# A nanobody interface on a type-4 uracil-DNA glycosylase

A helix-borne tryptophan, large and aromatic, is the most distinctive residue of the site examined here. The target was the type-4 uracil-DNA glycosylase of Thermodesulfobacteriota, possibly one domain of it, and the binder was a nanobody. All structures and binding outcomes came from computational prediction, and none was measured experimentally.

Target sequence: MTLAEIGEEVVVCRACDLHKQRIYPVVGRGPEKVRLMIVGDWLSAGEEGGLPPGQLFGVEQDRMLARMLSAINLPVEEVFIGNVIKCAVPAIVQPQAVHVQSCVSYLRRQIVALAPEAILAMGMVAARVILEKSQPLSRLRGRFHDFEAAPGVRIPVLATYHPTYLLQNPEMKAATWADLQLLARQLGLIPQK

Starting nanobody: QVQLQESGGGLVQAGGSLRLSCAASGSISSDDVMTWYRQAPGKQREWVATMFAGDKAKYASSVEGRFTLSRDNAKNTVYLQMNSLKPEDTAVYYCNLRNFDDSYWGQGTQVTVSS

Co-folded model of the target and the binder:
């Protein structure tokens, strides 16, 4: 199954009741051949009620993510960015466990289709879903885990804090920087500028 | 706010050795990434070596086996030991220290390798 075929299913998805409040479907962004897949939770409209086009995590969140990629010298052309939840929702809507359970198969199929060298799970929702673990994010981050894409085929997964959390808790940037260094070494990246 | 001060450059004969130092004015974290670059006159700046967290080092192919990074956290200093120097190693050497938000550069130290 291709990324395009998965995207066509997402666009018309009615698998859970989030579609009734969906502003628009969010398939993810990136080429079909990537080194890294980055996974967040969902796209929420801001307090002003609008969503500028092209966002994946949010305006300020996407700017922070771009800085992270630049800091480890990873070209955006080598990254696919997506969320567990494929609906952009109003700010007042809080996706629940039942919505995650209904939506997660798209993410798993995207991981198989992309076959990235590594996955960066940003935030507790993404980490829990991909790793199938209930431990706090503070216990999951800081090391690689495995995602089994097929029998005997494993993709390394690194969990770290989500940009939304870092914007609210900047003291956690040091821990996330340590995580990004692990990711850079896994991918053989050399810091430049 | 961190300030970096490179030292240890100079004139050396081919085959000789130098040790460059990059001293930080404030505390550096073991998670900070330190990188050496060099720039010869009329050329683009090139990457030389990087010290990641956990004292993991990577080197450009042109210097691997000849140059060695080390770190002394008590002195807030990183070192570049340069052995078997060649005339093509002649350049200004810059150190860079990077964390999540910030990147700091030293002023550079001249290394000249005569044939």
């Amino acid at each position: 199954m291709t990324l395009a075929e998965i995207g066509e299913e997402v666009v018309v998805c009615r698998a859970c009741d989030l579609h009734k409040q969906r502003i628009y479907p969010v398939v993810g962004r990136g080429p079909e051949k990537v080194r890294l897949m980055i996974v967040g939770d969902w796209l929420s409209a801001g307090e002003e009620g609008g969503l500028p086009p092209g966002q994946l995590f949010g305006v300020e969140q996407d700017r922070m993510l771009a800085r992270m990629l630049s800091a480890i010298n990873l070209p955006v052309e080598e990254v696919f960015i997506g969320n567990v939840i494929k609906c952009a929702v109003p700010a007042i809507v809080q996706p629940q466990a039942v919505h995650v359970q209904s939506c997660v198969s798209y993410l798993r199929r995207q991981i198989v289709a992309l076959a990235p060298e590594a996955i960066l799970a940003m935030g507790m929702v993404a980490a829990r879903v991909i790793l199938e673990k209930s431990q706090p994010l503070s216990r999951l981050r800081g090391r690689f885990h495995d995602f089994e894409a097929a029998p005997g085929v494993r993709i390394p997964v690194l969990a770290t804090y989500h940009p939304t959390y870092l914007l609210q808790n900047p003291e956690m940037k040091a821990a996330t920087w340590a995580d990004l260094q692990l990711l850079a070494r896994q991918l053989g990246l050399i810091p430049q500028k | 706010q961190v300030q970096l001060q490179e030292s240890g450059g100079g004139l050396v004969q081919a085959g000789g050795s130098l040790r460059l130092s990059c001293a930080a004015s404030g505390s550096i974290s073991s998670d900070d990434v330190m990188t050496w670059y060099r720039q010869a006159p009329g050329k683009q700046r090139e990457w030389v070596a990087t010290m990641f967290a956990g004292d993991k080092a990577k080197y450009a192919s042109s210097v691997e086996g000849r140059f060695t990074l080390s770190r002394d956290n008590a002195k807030n200093t990183v070192y570049l030991q340069m052995n078997s120097l060649k005339p093509e190693d002649t350049a200004v050497y810059y150190c860079n220290l990077r964390n999540f938000d910030d990147s700091y550069w030293g002023q550079g130290t001249q290394v000249t390798v005569s044939s």

Numbering is sequential along each chain and follows no antibody scheme. The binder's CDR1 and CDR3 met that tryptophan, W177, while CDR2 lay against the target's Q181, R185 and P191, and the framework touched its tail at I190 and K193. Each mutant was made from, and compared with, the best design so far, called the template.

## The loops around W177

The first mutant combined N to T at position 99 with F to Y at position 100, both in CDR3. N99 had only grazed W177, whereas F100 filled a largely hydrophobic pocket formed by the target's M64, M68, L166, K173, T176 and W177. Predicted affinity was compromised, and no reliable pose emerged. Burying a hydroxyl there may be costly, but the two mutations could not be separated.

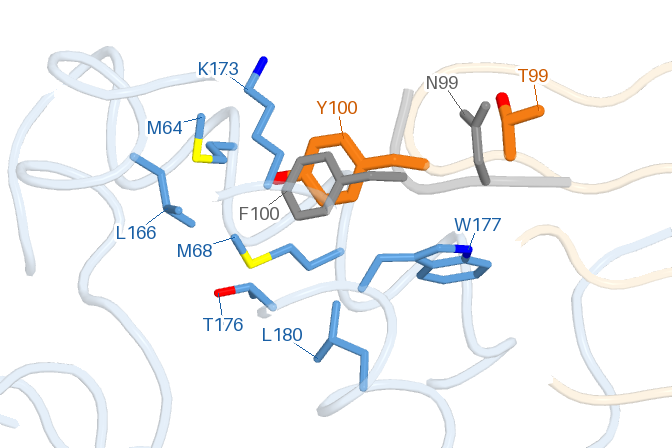
N99T and F100Y near the target's M64, M68, L166 and W177, with old side chains gray, new ones orange and target residues blue. Each close-up shows one of several predicted models, with close polar atoms joined by dashes; some don't hold up in repeat predictions, and the text doesn't count them.

The second mutant changed N to W at position 99, on the edge of W177. Compared with the template, it gave looser predicted binding, without a dependable pose. Since the asparagine touched so little, its role may have been to shape CDR3.

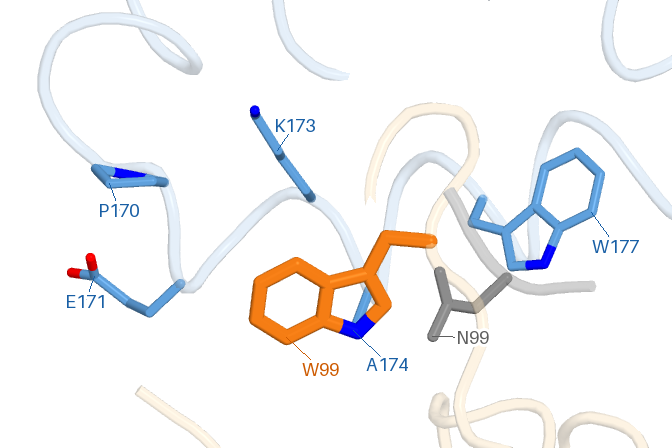
N99W with the target's K173, A174 and W177.

In CDR1, D to Q at position 31 altered a residue that made backbone hydrogen bonds with the target's W177 and Q181. The mutant was predicted to keep roughly the template's affinity and was not adopted. Q31 retained only the W177 bond, while the binder's Y37 gained one to the backbone of target Q192. The acidic side chain was apparently dispensable.

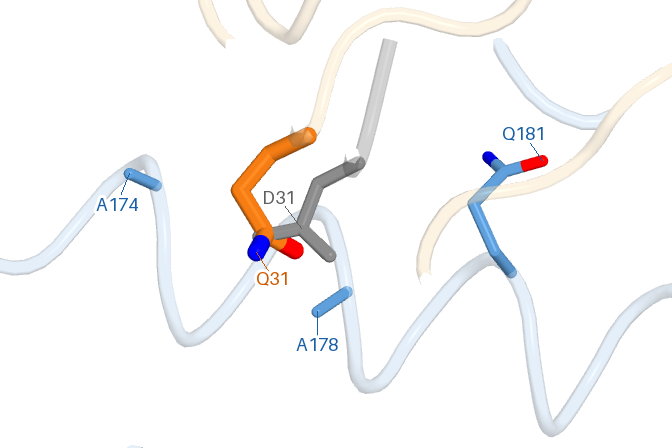
D31Q with the target's A174, A178 and Q181.

F to E at position 100 replaced the ring in the methionine-lined pocket. Computed affinity fell, and the binder could not be placed with confidence. A carboxylate probably sacrificed the ring's packing and was costly to strip of water, even with target K173 nearby.

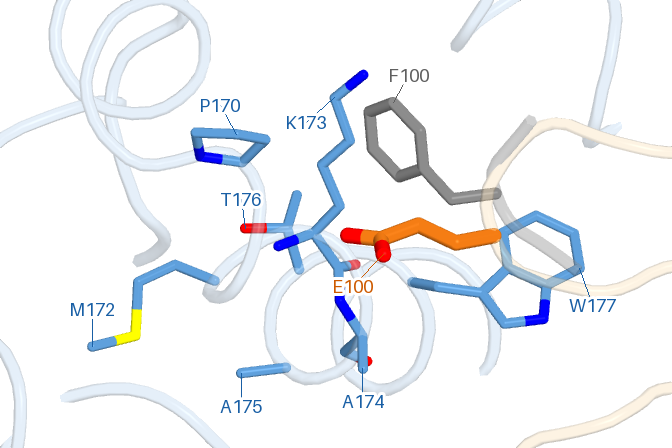
F100E, laid onto the template's pose, with the target's K173, T176 and W177.

## CDR2 and the surface around R185

F to G at position 52 was paired with A to G at position 53. F52 had rested on the target's R185 and P191, and A53 made a backbone hydrogen bond with Q181. The pair produced looser modelled binding than the template and no trustworthy pose. Adjacent glycines plausibly removed packing and made the loop floppy, though neither was tested alone.

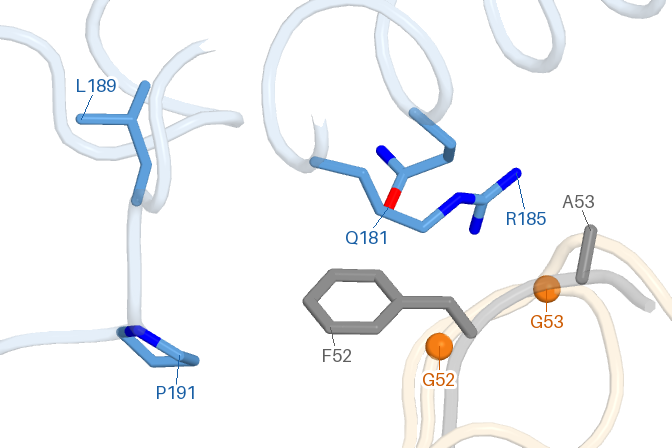
F52G and A53G with the target's Q181, R185 and P191.

The next mutant joined A to F at position 53, beside target Q181, with F to P at position 100, in the pocket by W177. It was predicted to lose affinity, and its placement was uncertain. Either crowding at position 53 or a rigid proline that underfilled the pocket could have been responsible.

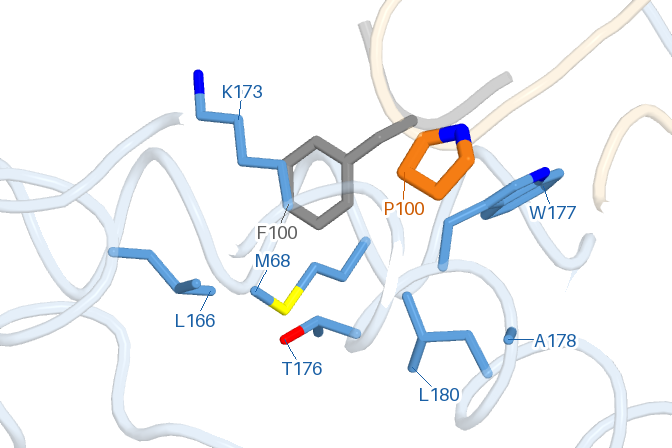
F100P, laid onto the template's pose, with the target's M68, L166 and W177.

K to I at position 56 changed a CDR2 residue that lay against target R185. Predicted affinity improved greatly, and this mutant became the template. I56 touched the same arginine, so the contacts alone did not explain the gain. A likely reason is that isoleucine preserved nonpolar packing while removing a positive charge from beside another.

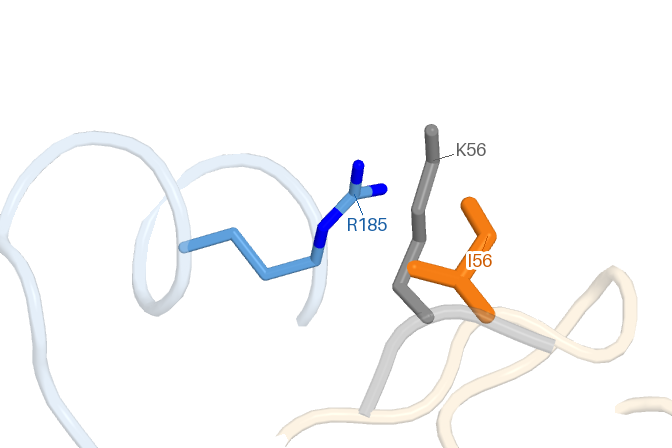
K56I with the target's R185.

## CDR1 and CDR3 along the W177 helix

D to N at position 31 returned to the residue with backbone bonds to W177 and Q181. Against the I56 template it produced tighter predicted binding, and it was carried forward. N31 kept both bonds and added hydrogen bonds to Q181 and the backbone of target A174, while the binder's Y37 bonded to the backbone of P191. An amide can donate hydrogen bonds, which a carboxylate cannot, and glutamine's amide had perhaps reached too far to benefit.

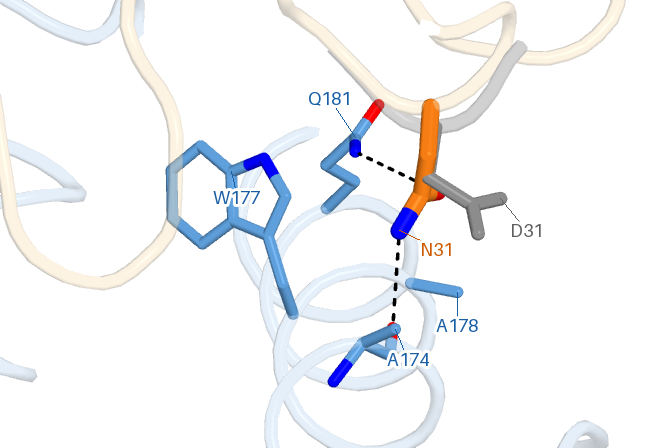
D31N with the target's A174, W177, A178 and Q181.

N to W at position 99, where the asparagine still scarcely met W177, was then tried on this template. The mutant was predicted to lose much of its affinity, with no credible pose. Gains elsewhere had evidently not made the position more tolerant of bulk.

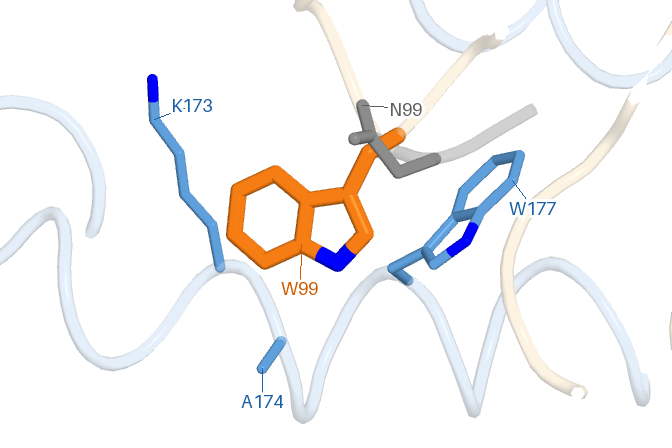
N99W with the target's K173, A174 and W177.

N to F at position 31 came together with I to V at position 56. N31 had bonded to the target's A174, W177 and Q181, and I56 leaned on R185. Modelled affinity was severely compromised, and the pose was unresolved. Phenylalanine lacks the amide's hydrogen bonds and might crowd the helix, but the shorter valine could also have contributed.

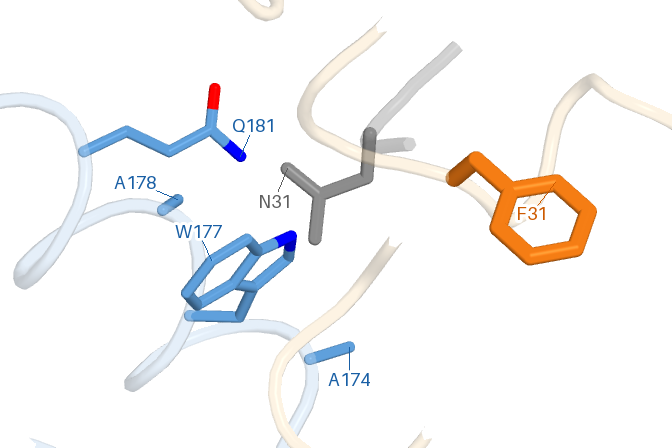
N31F, laid onto the template's pose, with the target's A174, W177 and Q181.

## CDR3 and its neighbours K193, K173 and W177

S to D at position 103 changed a CDR3 residue that touched target K193. Relative to the template, predicted binding was far looser. Despite the nearby lysine, D103 held no steady contact. The binder's Y37 and W47 gained packing on P191, but Y37 lost its hydrogen bond there and its contact with Q192, and N31 lost its bond to A174. The new charge may have unsettled the fit without finding a partner.

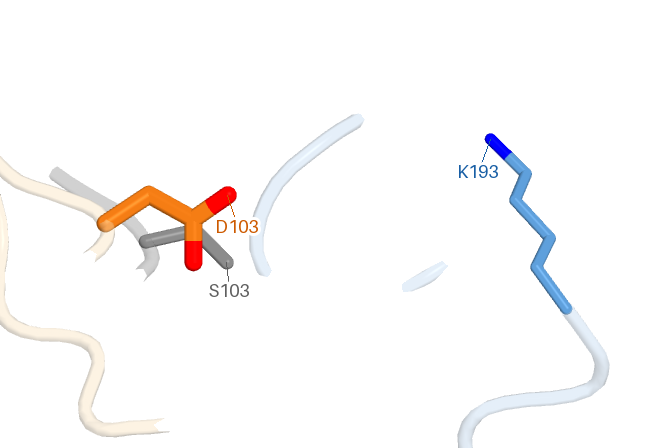
S103D with the target's K193.

D to Y at position 101 replaced the binder's salt-bridge partner for target K173. A large loss of affinity was predicted. Y101 packed against and hydrogen-bonded with both R67 and K173 of the target, but the salt bridge was gone. F100 also lost touch with L166 and T176, and Y37 lost its bond to P191. The new contacts apparently did not repay the missing charge pair and a less well seated F100.

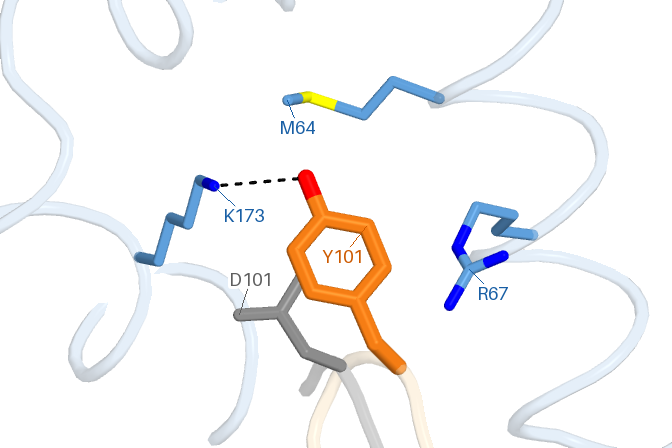
D101Y with the target's M64, R67 and K173.

N to Q at position 99 lengthened the residue skimming W177 by one methylene. Computed affinity was badly compromised. Q99 still hardly touched W177, yet the pose shifted. N31 lost its bond to A174 and its backbone bond to Q181, and the binder's V33 left Q181. New contacts arose from binder N31, D32 and I56 to target A178, W177 and K193, respectively. Such sensitivity again suggested that N99 supported the loop's shape.

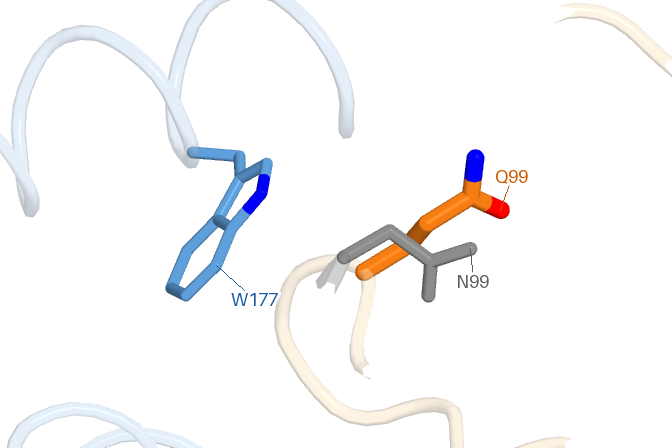
N99Q with the target's W177.

## CDR1 and CDR2 between Q181 and P191

N to S at position 31 was combined with V to M at position 33. N31 had bonded to A174, W177 and Q181, and V33 packed against the latter two. Predicted binding was tighter than the template's, and both mutations were kept. S31 rested on A174 and preserved the backbone bonds to W177 and Q181, while M33 extended the valine's contacts to P191. The binder's T50 also met P191 as F52 left it, and A53 reached target A178. Closer packing may have outweighed the lost amide bonds, although neither mutation could be credited alone.

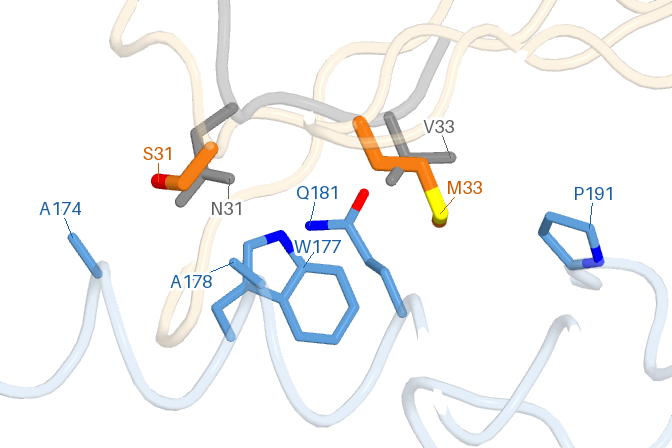
N31S and V33M with the target's A174, W177, Q181 and P191.

M to W at position 33 was paired with F to E at position 52. M33 had spanned W177, Q181 and P191, and F52 lay on Q181 and R185. The mutant was predicted to lose affinity heavily. W33 kept the methionine's partners and hydrogen-bonded to Q181, E52 formed a salt bridge with R185, and S31 and A53 gained bonds to A174 and R185, respectively. However, packing of binder S31, W47 and A53 on target A174, I190 and A178 was lost, and the binder's K58 lay near the like-charged R185. Polar gains seemingly failed to offset poorer packing, for which either mutation might be responsible.

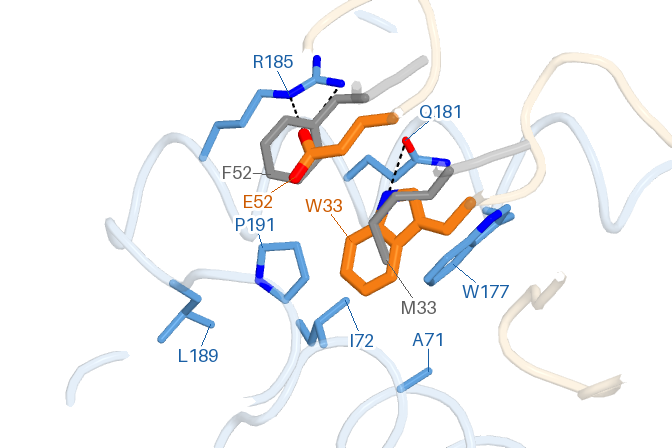
M33W and F52E with the target's W177, Q181, R185 and P191.

## The interface as a whole

The best design carried D to S at position 31, V to M at position 33 and K to I at position 56. It had a confidently modelled interface and was predicted to bind far better than the starting nanobody.

Final nanobody: QVQLQESGGGLVQAGGSLRLSCAASGSISSSDMMTWYRQAPGKQREWVATMFAGDIAKYASSVEGRFTLSRDNAKNTVYLQMNSLKPEDTAVYYCNLRNFDDSYWGQGTQVTVSS

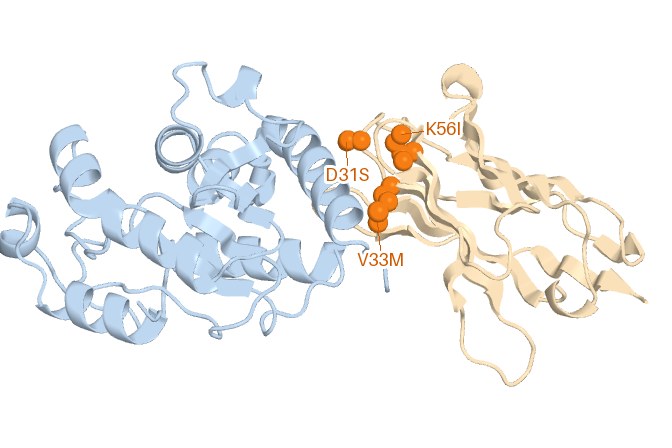
The final complex, with the target pale blue, the binder pale orange and side chains that differ from the start as orange spheres.

The predictions favored a binder built around the target's W177, with phenylalanine at position 100 in the adjoining pocket, aspartate at 101 facing K173, and R98, never varied, against A71 and W177. In CDR1 they favored a compact polar residue at 31 that preserved the backbone bonds to W177 and Q181, with serine doing best alongside a flexible methionine at 33. Near R185 they favored nonpolar packing, clearly from isoleucine at 56 and more tentatively from F52 and A53.

They disfavored enlarging N99, placing a charge in the F100 pocket or an aspartate at 103, and returning to lysine beside R185. Bulky aromatics at 31, 33 and 53 appeared only in unsuccessful double mutants and remained suspect. Added hydrogen bonds or salt bridges did not rescue predicted affinity in mutants that gave up established packing.